User: The target is a SnoaL-like domain-containing protein: MNTRDVVNRYYELANRGEWNAWTDLFAEDQVMQEQLAGRVEGRETLRSMMAGFPDMYAEFHNVPQHVVVDGEQAAVVSRITARTHGGDTITAEVANYFRIVDGRIRYMANFHDTAPFAVLSGA
The starting antibody Fv is: VH: QVQLQESGPGLVKPSQTLSLTCSFSGFSSDIFPPQIGWIRQPSGKGLEWLAYIIDEPLKFYNPSLKSRLTISKDTSKNQVSLKITSVTAADTAVYFCARYEAFPLDYWGQGTLVTVSS VL: DIQMTQSTSSLSASVGDRVTITCRASQRINNRLAWYQQKPGKAVKLLIYYASNLQSGVPSRFSGSGSGTDYTLTISSLQQEDFATYFCQQLSFFSITFGQGTKLEIK

Here is the predicted structure of the unmutated complex.
């Protein structure tokens, strides 16, 4: 898969909640810099982290708004809409940077405002 | 190399506010500042989580202590602070700070003893 | 709030024994479980994260297993330096809780 195909697949699988297939898009030695979770090293650590994702959100969508692809790099601005199991809603604009090597995500960085996610603290 | 160092008053009188500071270093290559949590251990007892902070809008507190706790982060000083108001002898413990990183707590400070006594 | 229970508060074993320490969550935690070693006078040391992942620098005789609500730390061949207290810890819903600890005493 080329860079654009991998990025499209990333959002497609995330929006279907298919997190094992989503994780398979990543290289074994991947590094993710995640706004809420921090640094995630390795595909299998990422798989373990995502197993808890359904406990965090009752509903989760991450819809691409703008996509820029240049060689092995991509930048995507997307919009998250999510709902907690307690019924609180979250809306946030997200910027992702991707580096795709040999058809797999080798590195990504995820940036967004954290204030919309304060409802997760149960305050 | 990652380092965490707690500093605190050692001795605090009942009813006062206990202030603790965690200074951290060795994280300069990370895009995001480290997420820091506070844990305490009374003598001969288990570990009790107090709070952790991702950043100023996103803080998490132990519900049983929430009304007495304030956690804050000063990224310009590489410091995270915890305040505990209205202390009693029950707040006597060793206080640890630790880095929270994509779950779990992977680096811990050595701890600082705080005694609440008249 | 999720309660973590370590049903055994202390455990005695001999050098070379296989030792298991158990931890139970009050509800499913989706493998968001870590194991820690605490020795007097030393920093708390992370052993296992996400139920089964071995932390760098931890001897391979340590392993973790389990899922859902039931989790286990195993030491395959107990060494004299493994005398310590072991805590499990969960993080779900951005809330951290610890088990009460299991003190491992070497006979």
């Amino acid at each position: 898969m080329n860079t654009r195909d991998v990025v499209n697949r990333y959002y497609e699988l995330a929006n279907r909640g298919e997190w094992n297939a989503w994780t398979d898009l990543f290289a074994e030695d991947q590094v993710m810099q995640e706004q809420l979770a921090g640094r995630v090293e390795g595909r299998e650590t990422l798989r373990s982290m995502m197993a808890g994702f359904p406990d965090m959100y009752a509903e989760f969508h991450n819809v691409p708004q703008h996509v820029v692809v240049d060689g092995e790099q991509a930048a995507v601005v997307s919009r998250i809409t999510a709902r907690t199991h307690g019924g609180d809603t979250i809306t946030a604009e997200v910027a992702n940077y991707f580096r795709i090597v040999d058809g797999r995500i080798r590195y990504m960085a995820n940036f967004h405002d954290t204030a919309p996610f304060a409802v997760l603290s149960g305050a | 190399q990652v380092q965490l160092q707690e500093s605190g008053p050692g001795l605090v009188k009942p009813s006062q506010t206990l202030s603790l500071t965690c200074s951290f270093s060795g994280f300069s290559s990370d895009i995001f500042p480290p997420q820091i949590g506070w844990i305490r251990q009374p003598s001969g007892k288990g570990l009790e989580w107090l709070a952790y902070i991702i950043d100023e809008p996103l803080k998490f507190y132990n519900p049983s202590l929430k009304s007495r706790l304030t956690i804050s982060k000063d990224t310009s000083k590489n410091q995270v602070s915890l305040k505990i108001t209205s202390v009693t002898a029950a707040d006597t413990a060793v206080y640890f700070c630790a880095r929270y990183e994509a779950f779990p707590l992977d680096y811990w400070g050595q701890g600082t003893l705080v005694t609440v006594s008249s | 709030d999720i309660q973590m229970t370590q049903s055994t508060s202390s455990l005695s074993a001999s050098v070379g024994d296989r030792v298991t320490i158990t931890c139970r969550a009050s509800q499913r935690i989706n493998n968001r479980l870590a194991w820690y070693q605490q020795k007097p006078g030393k920093a708390v040391k992370l052993l296992i994260y996400y139920a089964s992942n071995l932390q760098s620098g931890v001897p391979s005789r340590f392993s973790g297993s389990g899922s859902g609500t039931d989790y286990t730390l195993t030491i395959s061949s107990l060494q004299q330096e493994d005398f310590a207290t072991y805590f499990c810890q969960q993080l779900s819903f951005f809330s951290i809780t610890f088990g009460q600890g299991t003190k491992l005493e070497i006979k």
Where does it sit on the target?

Advisor: Every structure and outcome here is a prediction, and none comes from a binding measurement. Numbering is sequential along each chain, and antibody residues are marked heavy or light.

The heavy chain covers the target's strand and loop residues from Gln33 to Arg39, along with Phe111, and its CDR-H2 reaches the stretch from Thr114 to Ser121. The light chain lies mainly against helical target residues from Thr45 to Met56.

User: What does heavy P57A, in CDR-H2, do?

Advisor: It is predicted to strengthen binding. Alanine rests against target Ala115 as proline does, and light Phe93 gains contact with target Met56. Removing the proline ring may let the loop settle more comfortably, though the unchanged local contact does not explain the gain. This variant becomes the parent, the design on which further substitutions are made.

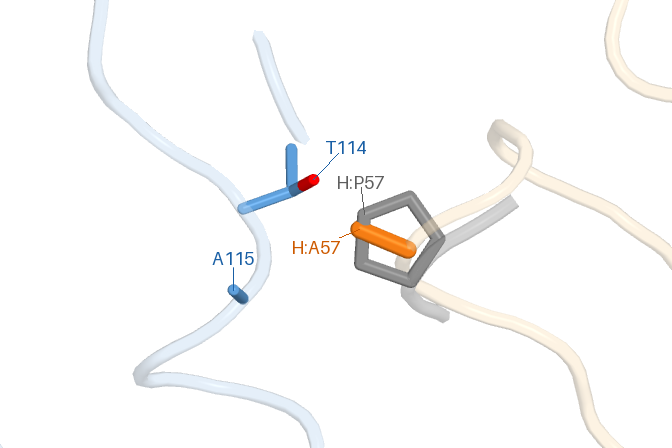
Heavy P57A is shown by target Thr114 and Ala115, with the old side chain gray, the new one orange and target residues blue. These views use one predicted model apiece and draw its polar contacts as dashes; the text follows the consensus of the predictions, so the two can differ.

User: What about light R32Y with light F94K?

Advisor: The pair is predicted to destabilize the complex severely, and no reliable binding arrangement emerges. In the parent, light Arg32 in CDR-L1 grazes target Met49 and Gly52, while light Phe94 in CDR-L3 lies against target Leu120. Lysine may suit that hydrophobic contact poorly, or tyrosine may crowd the helix, but the effects cannot be separated. The parent stays.

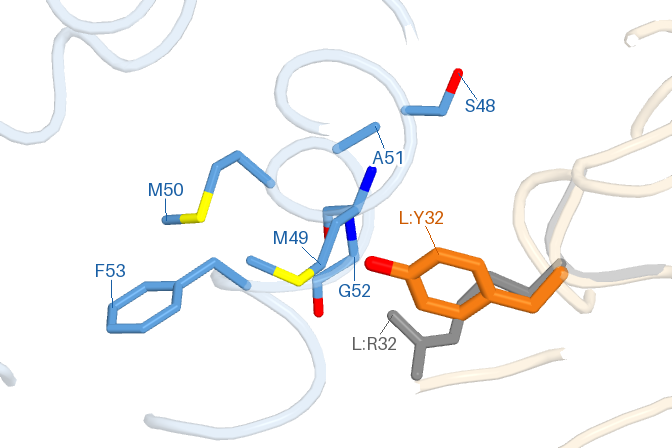
Light R32Y is overlaid on the parent's pose, beside target Ser48 through Phe53.

User: And light N53F, in CDR-L2?

Advisor: Predicted affinity is far lower. Light Asn53 only brushes target Ser48, yet with phenylalanine the antibody cannot be placed with confidence. A bulky nonpolar ring may fit this polar edge badly, although so slight a contact hardly explains so large a loss. Asparagine stays.

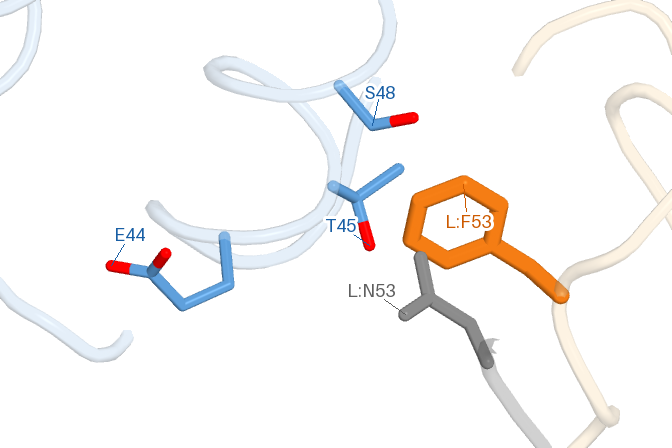
Light N53F is shown near target Glu44, Thr45 and Ser48.

User: How do heavy I31L, light R32Q and light F93L fare together?

Advisor: They are predicted to stabilize the complex, and all are carried forward. Heavy Leu31 in CDR-H1 keeps isoleucine's packing against target Gln33 and Phe111. Light Gln32 replaces arginine's glancing contacts with a hydrogen bond to the backbone of target Ser48 and packing against Gly52. Light Leu93 keeps target Met56 but gives up Asp55. A shorter, neutral amide plausibly suits the exposed helix backbone, though no substitution is isolated here.

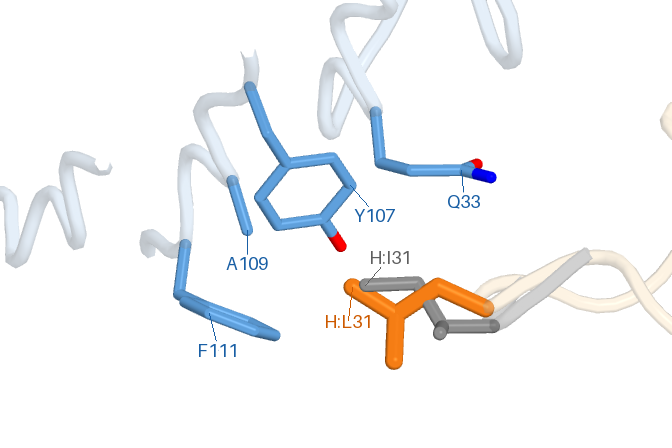
Heavy I31L is shown with target Gln33, Tyr107, Ala109 and Phe111.

User: What happens with heavy S29D and light N30S?

Advisor: The combination is predicted to be helpful and becomes the parent. Heavy Ser29 scarcely reaches target Gln33, whereas the aspartate hydrogen-bonds through its own backbone to target Gln33 and Arg39. Light Ser30 keeps asparagine's hydrogen bond to target Asp55 with a smaller side chain. Either change could contribute.

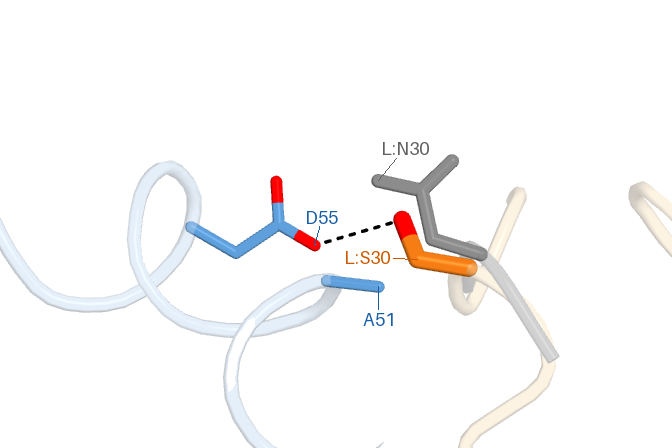
Light N30S is shown beside target Ala51 and Asp55.

User: What about heavy F103L, light Q32Y and light Y50R?

Advisor: This variant is predicted to weaken binding greatly, and it yields no dependable pose. In the parent, heavy Phe103 has no steady target contact, light Gln32 bonds to the backbone of target Ser48, and light Tyr50 covers target Thr45, Ser48 and Met49. Replacing the amide with a ring and the ring with a charge may spoil the fit along this helix. Tyrosine at light 32 again accompanies a large loss, but again in company. Nothing is kept.

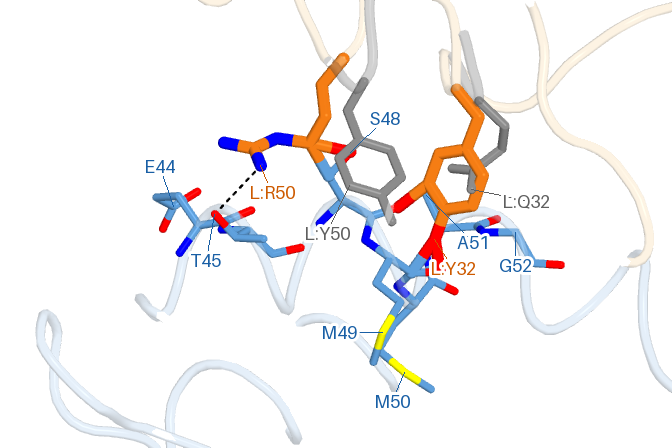
Light Q32Y and Y50R are shown with target residues including Thr45, Ser48, Met49 and Gly52.

User: And heavy D29N, heavy L58N and light Y50W?

Advisor: Together they are predicted to be very harmful, so the parent stays. With no trustworthy pose, only the old contacts offer clues. Heavy Leu58 nestles against target Thr114, Phe117 and Ala118, a largely nonpolar patch that asparagine may suit poorly. Tryptophan may be too large for the place of light Tyr50 on the helix. Heavy Asp29 bonds through its backbone, which asparagine could in principle do too. The cause remains unresolved.

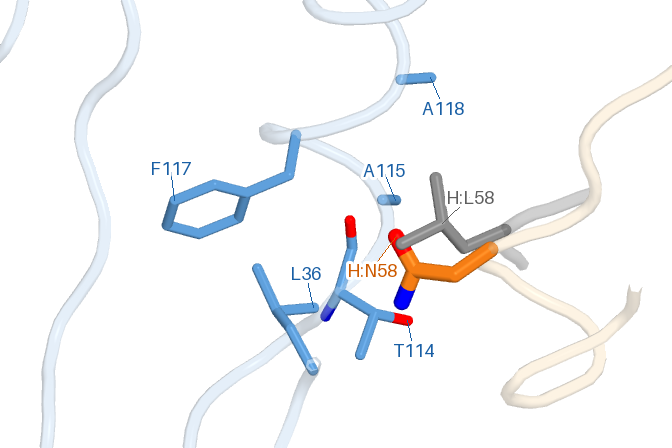
Heavy L58N is overlaid on the parent's pose, near target Leu36, Thr114, Ala115, Phe117 and Ala118.

User: What does light N53F do on the current parent?

Advisor: It is predicted to weaken binding, though less drastically than before. The ring trades asparagine's faint contact with target Ser48 for packing against Glu44 and Thr45, while the framework residue light Tyr49 loses its hydrogen bond and packing with target Thr45. The new contact seems to come at a neighbor's expense, and the substitution is dropped.

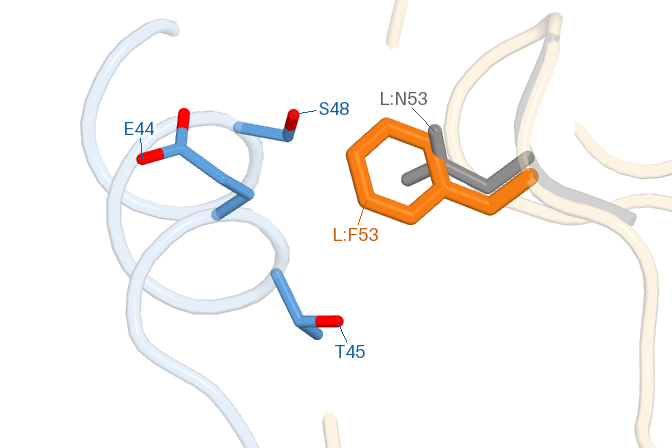
Light N53F is shown with target Glu44, Thr45 and Ser48.

User: How about heavy S28E, in CDR-H1?

Advisor: Predicted affinity is about the same. Neither serine nor glutamate touches the target steadily. Nearby, heavy Asp30 gains a salt bridge with target Arg39 while heavy Asp29 loses its backbone bond to target Gln33, shifts that may offset each other. The parent is retained.

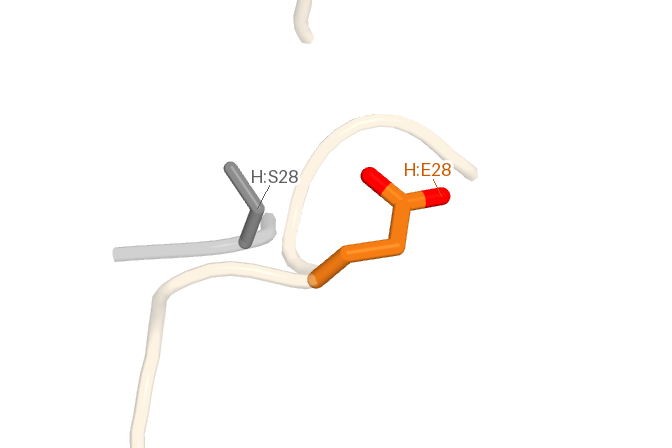
Heavy S28E is shown with no target residue close enough to draw.

User: What does heavy Y100R, in CDR-H3, do?

Advisor: Predicted affinity is higher, and this variant becomes the parent. The tyrosine has no lasting target contact, whereas arginine hydrogen-bonds to the backbone of target Leu36. Its long, flexible side chain probably brings a donor to a carbonyl that tyrosine cannot engage. As the only substitution, it earns the credit.

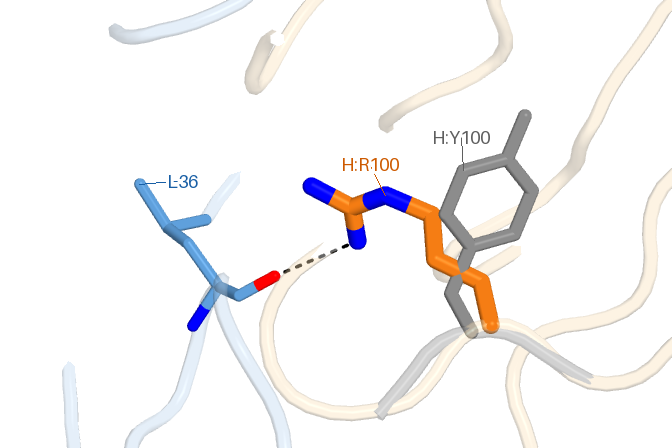
Heavy Y100R is shown beside target Leu36.

User: And heavy L31S with heavy Q35E?

Advisor: The pair is predicted to destabilize the complex and is not kept. Serine loses leucine's packing against target Gln33 and Phe111, along with the backbone bond to Gln33. Heavy Glu35 only skims the target, losing glutamine's hydrogen bond to the backbone of target Leu36, plausibly because a carboxylate cannot donate one. Heavy Glu101 also loses its bond to the backbone of target Arg39, and light Phe94 leaves target Met56. Either substitution could be responsible.

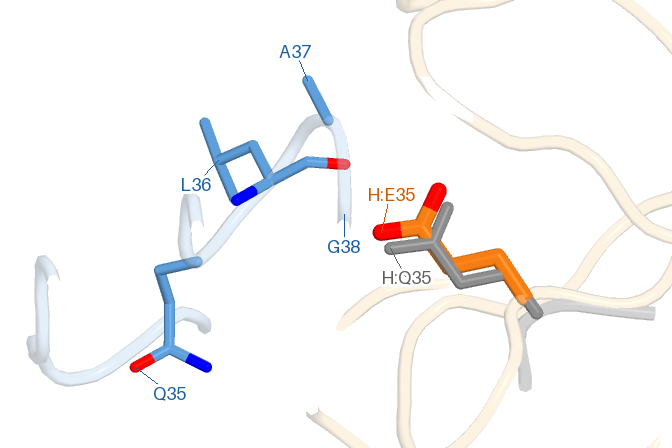
Heavy Q35E is shown with target Gln35, Leu36, Ala37 and Gly38.

User: What about heavy D29F?

Advisor: It is predicted to be harmless but brings no gain, so the parent stays. Phenylalanine makes no steady contact, the backbone bonds from heavy 29 and 31 to target Gln33 disappear, and light Phe94 loses target Met56. Those contacts appear dispensable here.

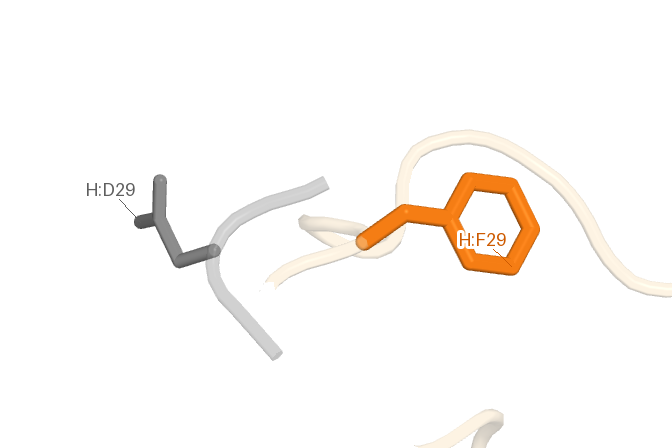
Heavy D29F is shown with the parent overlaid on the new pose and no target residue close enough to draw.

User: What happens on reverting with heavy L31I?

Advisor: Predicted binding is essentially unchanged, and leucine stays. Isoleucine still lies against target Gln33 and Phe111, though without the backbone bond. Heavy Asp30 gains packing against target Arg39, and light Phe94 loses target Met56. This suggests that the earlier gain involving heavy I31L owes more to the accompanying light substitutions.

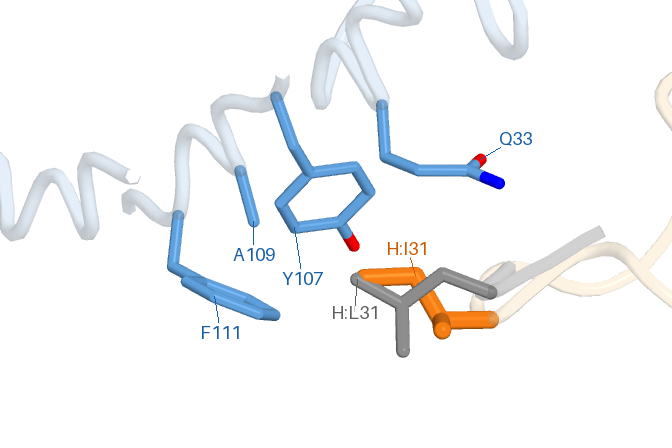
Heavy L31I is shown with target Gln33, Tyr107, Ala109 and Phe111.

User: And heavy L31A?

Advisor: It is predicted to be harmless, with no advantage over the parent, which stays. Alanine preserves the backbone bond to target Gln33 and the packing against Gln33 and Phe111, so bulk seems unnecessary. The loss with heavy L31S and Q35E therefore more likely reflects serine's polarity, the glutamate, or both.

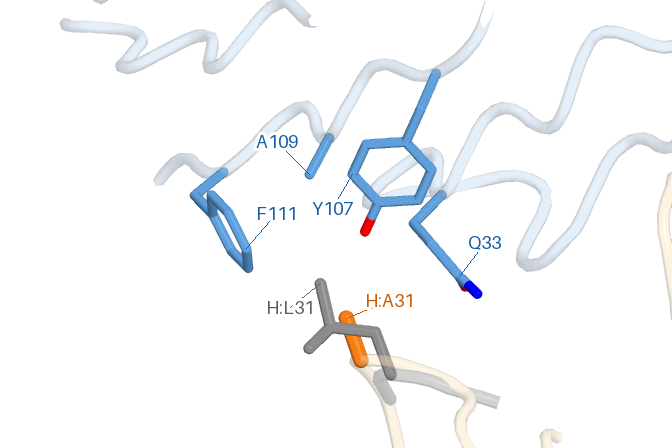
Heavy L31A is shown near target Gln33, Tyr107, Ala109 and Phe111.

User: How does heavy D29Q fare?

Advisor: Predicted affinity holds about level, and aspartate is retained. Glutamine only grazes target Gln33 and Arg39, and the backbone bond to Gln33 is lost. Together with the phenylalanine variant, this suggests that heavy 29 needs neither that bond nor a negative charge.

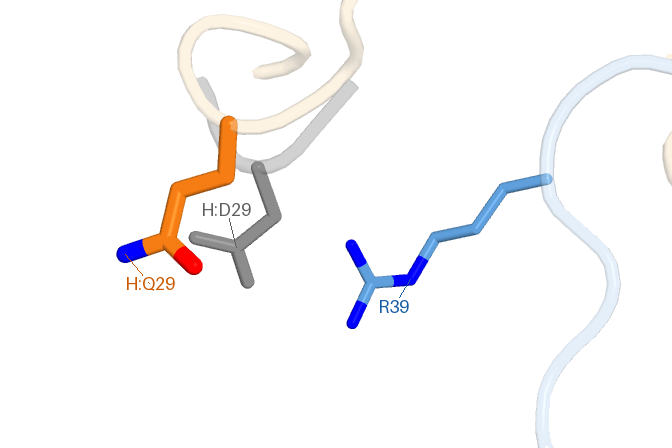
Heavy D29Q is shown near target Arg39.

User: Which design is best overall?

Advisor: It carries heavy S29D, I31L, P57A and Y100R with light N30S, R32Q and F93L. Its predicted affinity is far higher than the starting design's, and its interface is modelled with confidence.
Its sequence is: VH: QVQLQESGPGLVKPSQTLSLTCSFSGFSDDLFPPQIGWIRQPSGKGLEWLAYIIDEALKFYNPSLKSRLTISKDTSKNQVSLKITSVTAADTAVYFCARREAFPLDYWGQGTLVTVSS VL: DIQMTQSTSSLSASVGDRVTITCRASQRISNQLAWYQQKPGKAVKLLIYYASNLQSGVPSRFSGSGSGTDYTLTISSLQQEDFATYFCQQLSLFSITFGQGTKLEIK

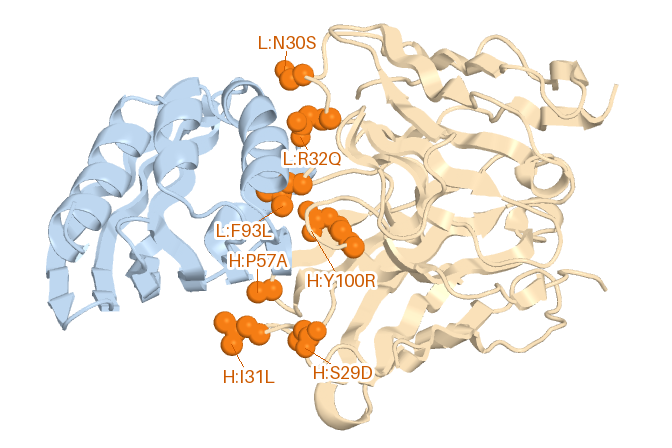
The whole final complex is shown with the target pale blue, the antibody pale orange and side chains that differ from the start as orange spheres.

User: What does this target want from a binder?

Advisor: The predictions favor hydrogen bonds to the target's backbone from Leu36 to Arg39. Heavy Gln35 and Arg100 offer donors to target Leu36, heavy Ala102 pairs its backbone with target Ala37, and heavy Glu101 engages target Arg39, adding a salt bridge. Arginine at heavy 100 has the clearest individual support.

Around this center, they favor nonpolar packing: heavy Phe32 against target Phe111, heavy Leu58 against target Phe117 and Ala118, and light Leu93 and Phe94 around target Met56 and Leu120. Alanine is preferred to proline at heavy 57. Along the target's Thr45 to Asp55 stretch, the favored design combines aromatic light Tyr49 and Tyr50 with neutral polar light Ser30, Gln32 and Asn53. Many of these preferences rest on contacts or combined substitutions. Heavy 31 accepts alanine, leucine or isoleucine, and heavy 28 and 29 appear permissive.

The predictions argue directly against phenylalanine at light 53. Less certainly, since these appear only in combinations, they disfavor tyrosine at light 32, arginine or tryptophan at light 50, glutamate at heavy 35, and polar or charged replacements for the hydrophobic side chains at heavy 58 and light 94.